# Editing a minibinder against lipoprotein LprB

The target is lipoprotein LprB from Nocardiaceae.

Target sequence: MKRVALVITAVAALLAGCGSSDTDAADTSTEATPTTTGAYEPGPFFGECGSITDAEVQTAFGAGPFGQITRNSVGCQWETVGFGGPGVSFSWYRGSPIGRERAGSELIGRPAKDIEIDGNPGFEAEQGALCEIGVQFGDDFFHWSITYSDSPAARPPCDVGNELATLTVERKQ

Starting binder: DDEIEELREELIEAFKRRAGGNDPEEVARSLLKEFRRFVEERAEDEDDEARRDYYWSQYSRFYDRLRFLVHQAEQERAQR

All structures and binding outcomes here are computed by a model, and none has been measured.

## Arginine 61 to phenylalanine

Changing the binder's arginine 61 to phenylalanine leaves predicted binding about level with the starting design, our reference. In helix 3, Arg61 lies against target Gly84, Gly85 and Thr147 and hydrogen bonds to the Gly84 backbone. Phe61 gives up that bond and rests on target Gly85, Pro86 and Thr147, while binder Ser60 loses a hydrogen bond to target Arg110. The ring's packing may offset the lost bonds. The edit is not kept.

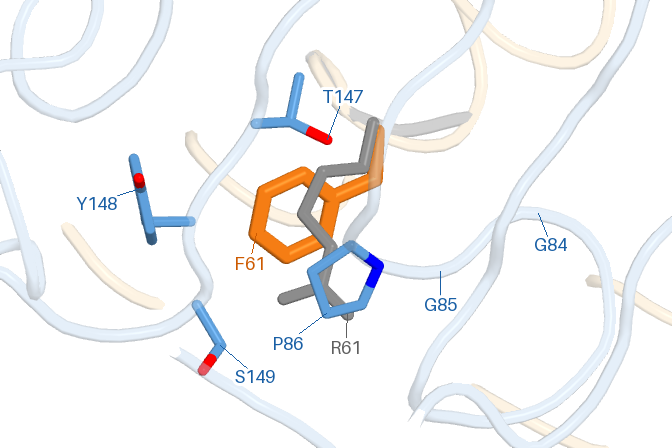
Arginine 61 to phenylalanine near target Gly85, Pro86 and Thr147, with the old binder overlaid on the new pose, the old side chain gray, the new one orange and target residues blue. The close-ups each come from a single predicted structure, whose polar contacts are dashed; only those that persist from model to model count as bonds in the text.

## Glutamate 9 to tyrosine and histidine 71 to tyrosine

This mutant changes both glutamate 9 and histidine 71 to tyrosine, and it comes out far behind in the prediction. Binder Glu9, in helix 1, has no stable target contact. His71, in helix 3, nestles against target Val74, Trp92 and Tyr93 and hydrogen bonds to the Trp92 backbone.

The mutant cannot be placed reliably on the target. A larger ring may not fit where the histidine sits, but the two edits cannot be judged separately, and both are dropped.

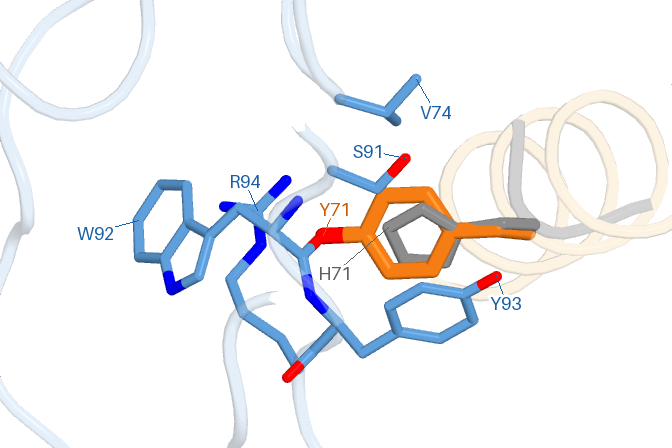
Histidine 71 to tyrosine, overlaid on the earlier pose beside target Val74, Trp92 and Tyr93.

## Phenylalanine 68 to asparagine

Editing phenylalanine 68 to asparagine is predicted to impair binding. Phe68 extends from binder helix 3 to cover target Asn72, Val74, Gly75 and Gln77. A small polar amide probably cannot replace that broad surface, though the mutant's pose is too uncertain to show new contacts. Phe68 stays.

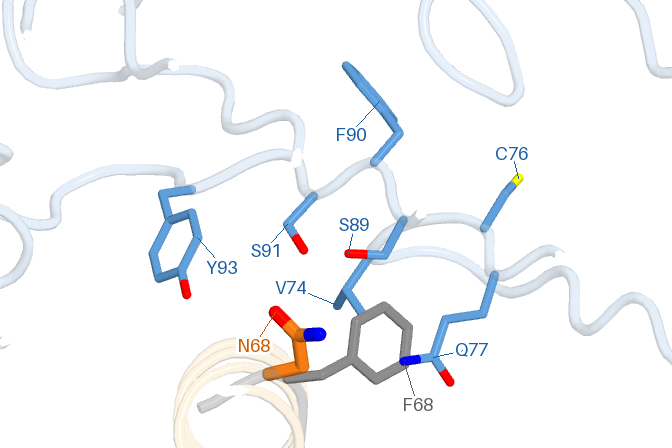
Phenylalanine 68 to asparagine, overlaid on the earlier pose near target Val74, Gln77 and Ser89.

## Aspartate 64 to glutamine

With aspartate 64 changed to glutamine, the prediction is essentially unchanged. In binder helix 3, Asp64 forms a salt bridge with target Arg110 but also sits near the negative charge of target Glu132. Neutral Gln64 hydrogen bonds to target Ser89 and Ser145 instead, in a different pose. Losing an attraction and a repulsion together may roughly balance out. The reference is retained.

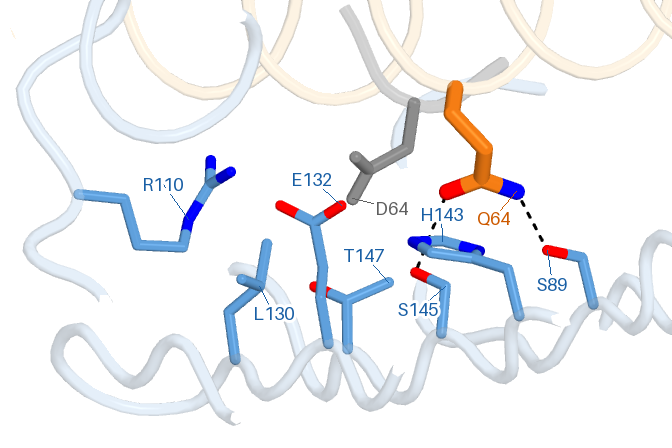
Aspartate 64 to glutamine among target Ser89, Arg110, Glu132 and Ser145.

## Glutamine 72 to isoleucine

Changing glutamine 72 to isoleucine is predicted to improve binding greatly. This helix 3 residue trades contact with target Val74 for contact with target Asn72, and the pose shifts. Binder Phe68 leaves target Val74 and reaches Ser89. Binder His71 gains contact with target Ser91 and a hydrogen bond to the Val74 backbone, while binder Gln75 loses its bond to the backbone of target Arg94.

The compact, nonpolar isoleucine may help mainly by letting the neighboring rings settle against the target's strands. This mutant becomes the reference.

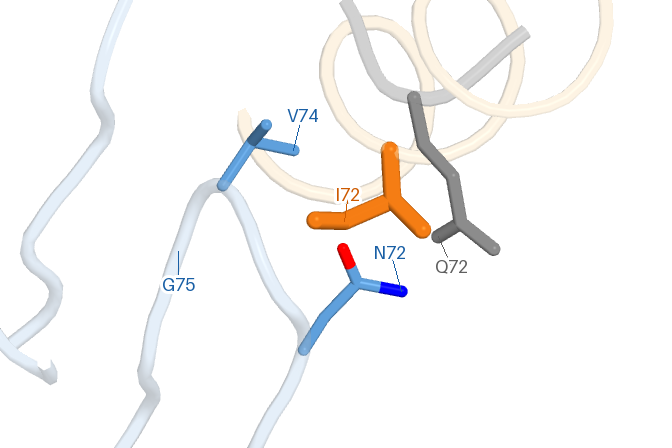
Glutamine 72 to isoleucine beside target Asn72, Val74 and Gly75.

## Aspartate 64 to asparagine

The edit of aspartate 64 to asparagine comes out behind in the prediction. In the new reference, binder Asp64 hydrogen bonds to target Thr147 as well as pairing with Arg110. In a different pose, Asn64 bonds to target Ser89 and Ser91 and touches His143. These contacts apparently do not make up for the old ones, even with the repulsion from target Glu132 gone, so Asp64 stays.

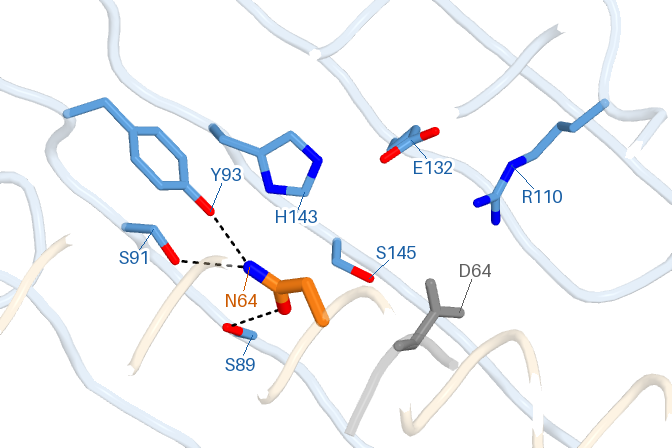
Aspartate 64 to asparagine with target Ser89, Ser91, Arg110 and His143.

## Tyrosine 54 to arginine and serine 60 to glycine

Two helix 3 edits, tyrosine 54 to arginine and serine 60 to glycine, together come out ahead in the prediction. Binder Tyr54 only grazes target Asp150, whereas Arg54 lies against it. Gly60 loses the serine's hydrogen bond to target Gln127 but keeps the backbone bond to target Arg110, and the pose shifts.

A positive charge near an aspartate could help, as could less bulk at position 60, but neither edit is tested alone. Both are carried into the new reference.

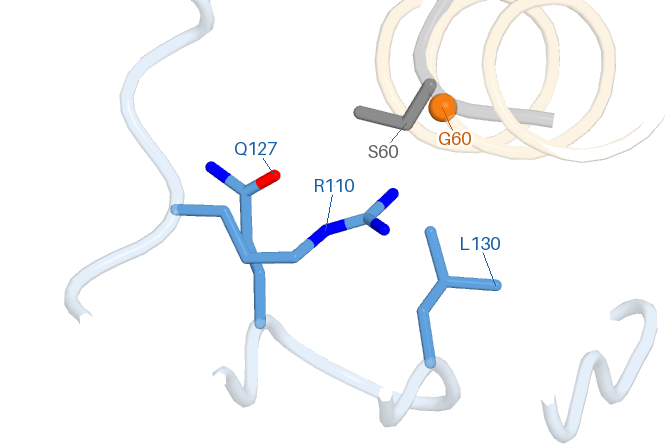
Serine 60 to glycine near target Arg110, Gln127 and Leu130.

## Glutamate 74 to tyrosine

Switching glutamate 74 to tyrosine is predicted to impair binding severely. Binder Glu74, on helix 3, forms a salt bridge with target Arg100. Tyrosine removes the charge and adds bulk, and either could be responsible, since the model finds no dependable placement for the mutant. The edit is discarded.

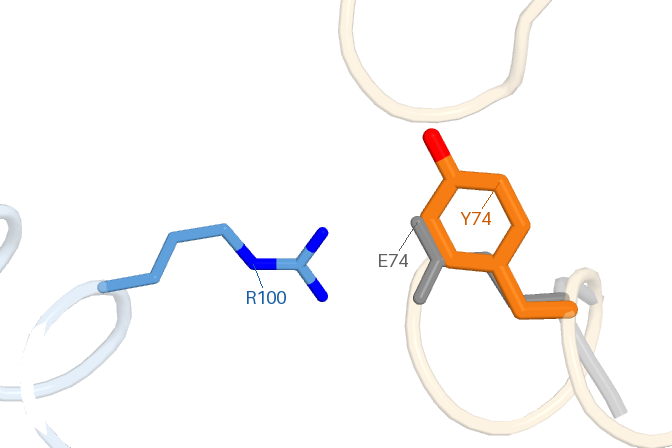
Glutamate 74 to tyrosine, overlaid on the earlier pose next to target Arg100.

## Phenylalanine 68 to tyrosine

The mutant taking phenylalanine 68 to tyrosine falls far behind in the prediction. Binder Phe68 now sits over target Gly75, Cys76, Gln77 and Ser89. Tyr68 keeps only Gln77 from that patch and hydrogen bonds to target Asn72. As the pose shifts, binder Arg61 leaves target Ser149, and binder Asp64 and His71 lose their bonds to target Thr147 and Val74, respectively.

Accommodating the added hydroxyl seems to disturb contacts all along the helix. The reference keeps phenylalanine.

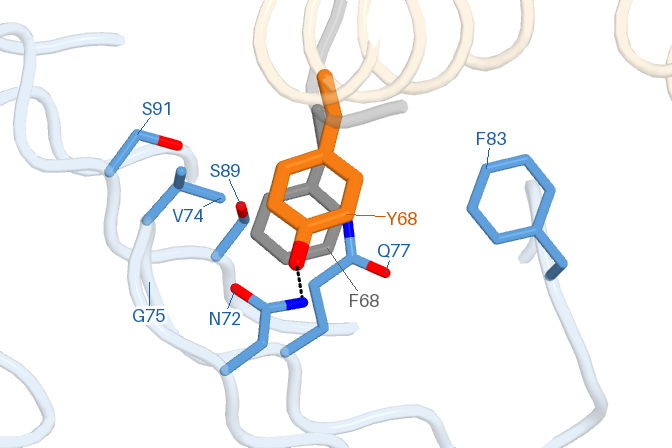
Phenylalanine 68 to tyrosine with target Asn72, Gly75, Gln77 and Ser89.

## Glutamate 9 to leucine

Changing glutamate 9 to leucine makes little difference to predicted binding. Although the pose shifts, both binder side chains merely brush target Phe83. Leucine suits an aromatic partner chemically, but may be too far away here to benefit. It is not adopted.

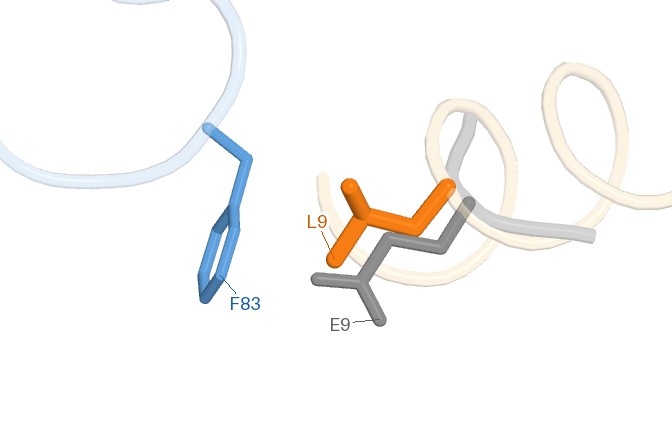
Glutamate 9 to leucine near target Phe83.

## Arginine 54 to lysine and arginine 67 to valine

Combining arginine 54 to lysine with arginine 67 to valine is predicted to impair binding. Binder Lys54 does not hold the contact with target Asp150. Binder Arg67 forms a salt bridge with target Glu101, despite the nearby positive charge of Arg100, whereas Val67 meets target Phe83 and Thr147 in a different pose. The arginines may help orient helix 3, though their separate contributions are unknown. Both remain.

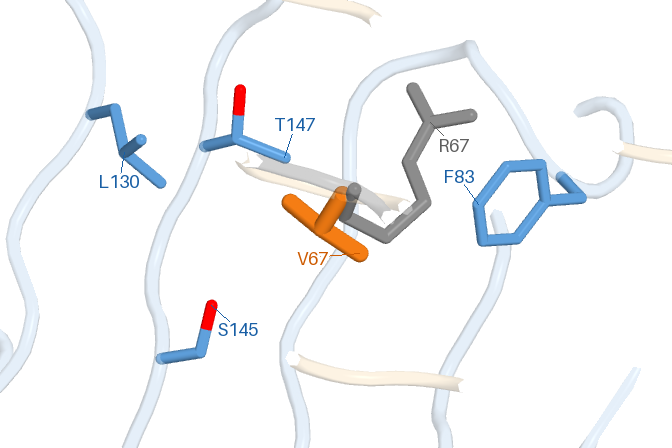
Arginine 67 to valine near target Phe83 and Thr147, with the old binder overlaid on the new pose.

## Tyrosine 63 to valine

Editing tyrosine 63 to valine puts the mutant far behind in the prediction. Either side chain reaches target Ile108 from helix 3, but with valine the pose shifts. Binder Tyr59 loses Ile108, binder Asp64 loses its bond to target Thr147, and binder Arg67 pairs with target Glu132 while approaching the like-charged Arg110. The larger ring may be needed to brace the binder against the target's helix, and it stays.

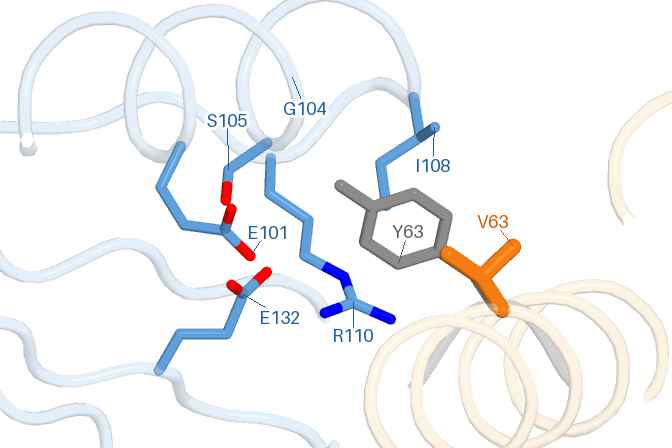
Tyrosine 63 to valine beside target Gly104, Ser105 and Ile108.

## Arginine 65 to asparagine and phenylalanine 68 to threonine

Together, arginine 65 to asparagine and phenylalanine 68 to threonine are predicted to impair binding sharply. In helix 3, Arg65 rests on target Phe83, but Asn65 only skims target Ile108 in a different pose. Binder Thr68 abandons the patch around target Gly75 for Ile108, Arg110 and Leu130, hydrogen bonding to Arg110. The result fits the earlier costs of replacing Phe68, although the edit at 65 may contribute. Neither is kept.

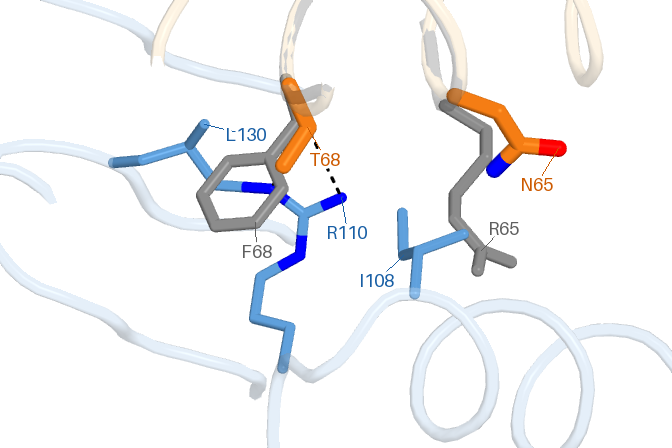
Phenylalanine 68 to threonine and arginine 65 to asparagine near target Ile108, Arg110 and Leu130, with the old binder overlaid on the new pose.

## Aspartate 64 to isoleucine

With aspartate 64 changed to isoleucine, the design comes out far behind in the prediction. Binder Ile64 presses against target Glu132 and Ser145, replacing the salt bridge to Arg110 and the hydrogen bond to Thr147. In the shifted pose, binder Gly60 loses its bond to target Arg110, and binder Phe68 loses target Ser89. This polar patch probably resists being covered by a side chain that cannot hydrogen bond. Asp64 is retained.

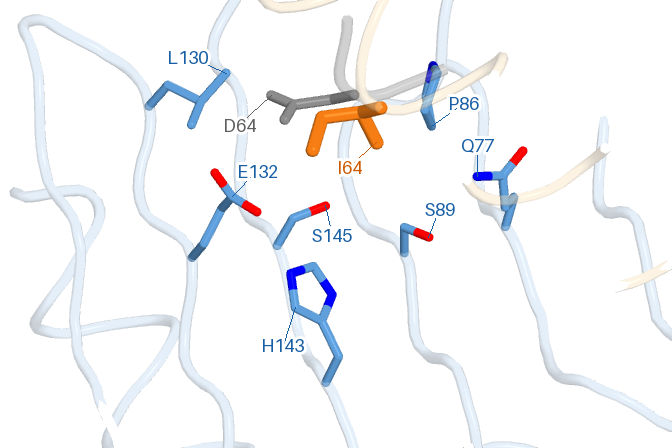
Aspartate 64 to isoleucine among target Ser89, Glu132 and Ser145.

## Isoleucine 12 to leucine

Switching isoleucine 12 to leucine is predicted to improve binding. In helix 1, Ile12 has no consistent target contact, while Leu12 reaches Phe83 on a target loop. Binder Glu13 and Lys16 join it around the ring, and binder Arg8 hydrogen bonds to the backbone of target Gly84, although binder Asp64 loses its bond to target Thr147.

Leucine branches farther from the backbone, which may let this helix fit the loop more closely. The mutant becomes the reference.

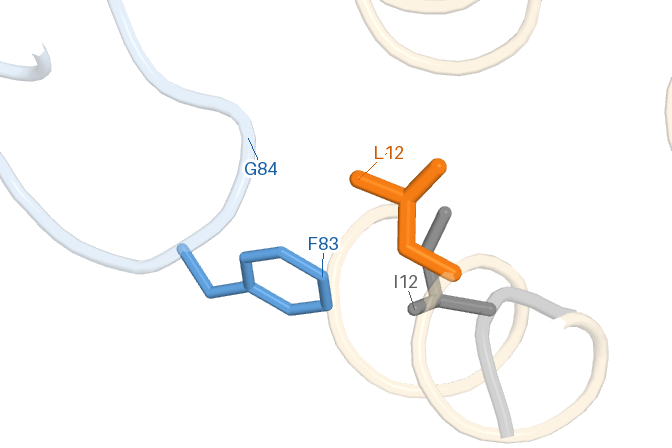
Isoleucine 12 to leucine beside target Phe83 and Gly84.

## Phenylalanine 68 to methionine and isoleucine 72 to valine

Pairing phenylalanine 68 to methionine with isoleucine 72 to valine leaves the mutant far behind in the prediction. Binder Met68 touches target Val74 and Gln77, giving up Gly75, Cys76 and Ser89, and binder residue 72 moves from target Asn72 to Val74.

The shifted pose brings binder Arg8 and Arg61 onto target Phe83 and gives binder Arg54 a salt bridge to target Asp150, but binder Leu12 and Glu13 lose Phe83. Either edit could be unseating helix 3, and both are dropped.

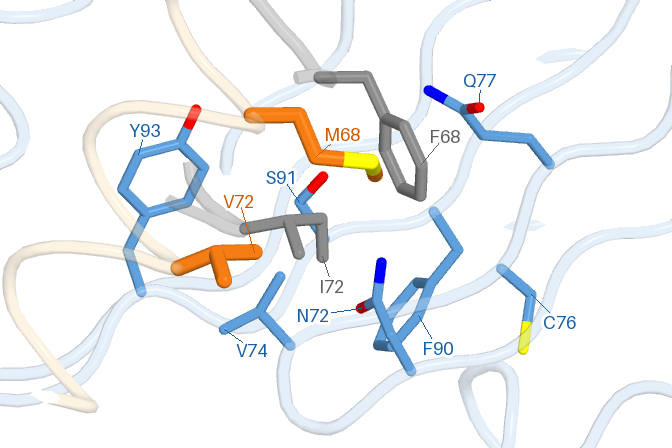
Phenylalanine 68 to methionine and isoleucine 72 to valine with target Asn72, Val74, Cys76 and Gln77.

## Aspartate 2 to glutamate

Changing aspartate 2 to glutamate leaves predicted binding about the same. At the start of binder helix 1, neither side chain makes lasting contact with the target, so a longer residue of the same charge presumably has little to affect. The reference stands.

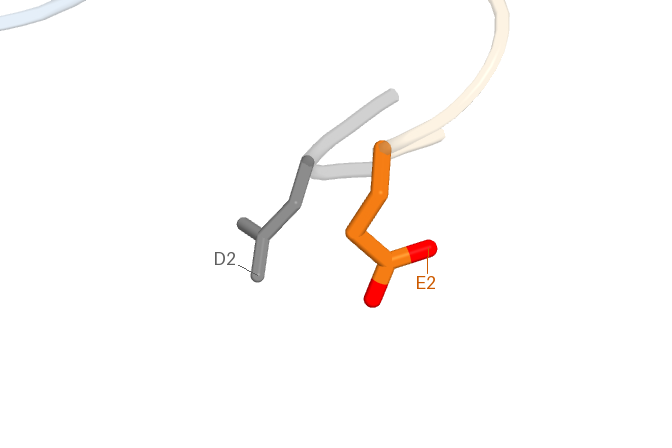
Aspartate 2 to glutamate, with no target residue close enough to draw.

## The final design

The best design carries isoleucine 12 to leucine, tyrosine 54 to arginine, serine 60 to glycine and glutamine 72 to isoleucine. It comes out far ahead of the start in the prediction, with a confidently modelled interface.

Final binder: DDEIEELREELLEAFKRRAGGNDPEEVARSLLKEFRRFVEERAEDEDDEARRDRYWSQYGRFYDRLRFLVHIAEQERAQR

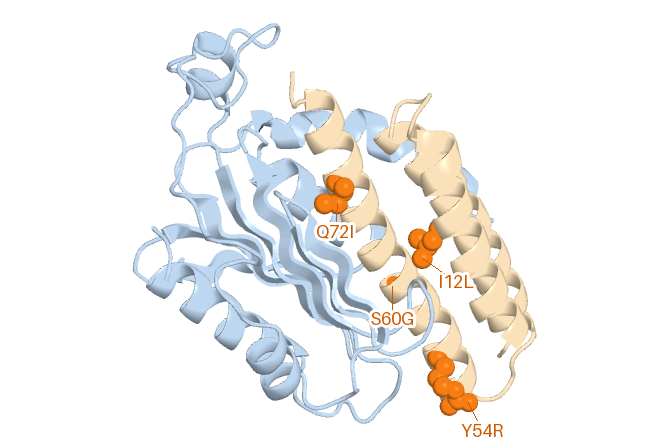
The whole final complex, with the target pale blue, the binder pale orange and side chains that differ from the start as orange spheres.

## What LprB wants from a binder

The predictions favor an interface carried by helix 3, with closely fitted side chains. Phe68 covers target Gly75, Cys76, Gln77 and Ser89, and every mutant replacing it falls behind. Nonpolar Ile72 is preferred over glutamine beside target Asn72. Tyr63 lays a large ring along target Gly104, Ser105 and Ile108, while His71 combines packing with hydrogen bonds to the backbone of target Val74 and Trp92.

Around these, the predictions favor polar and charged partners. Binder Asp64 pairs with target Arg110, although glutamine is tolerated in the starting design, and binder Arg67 pairs with target Glu101. Binder Glu74 is strongly preferred over tyrosine, and Arg54 and Gly60 are favored as a pair, though neither Glu74 nor Arg54 is among the final contacts. Helix 1 adds a second patch, where Leu12 and its neighbors gather around target Phe83.

The models argue against adding a hydroxyl or removing the ring at binder position 68, shrinking position 63 to valine, and placing isoleucine or asparagine at 64. They also suggest judging each edit across the whole interface, because a new local contact can come at the cost of others along the helix.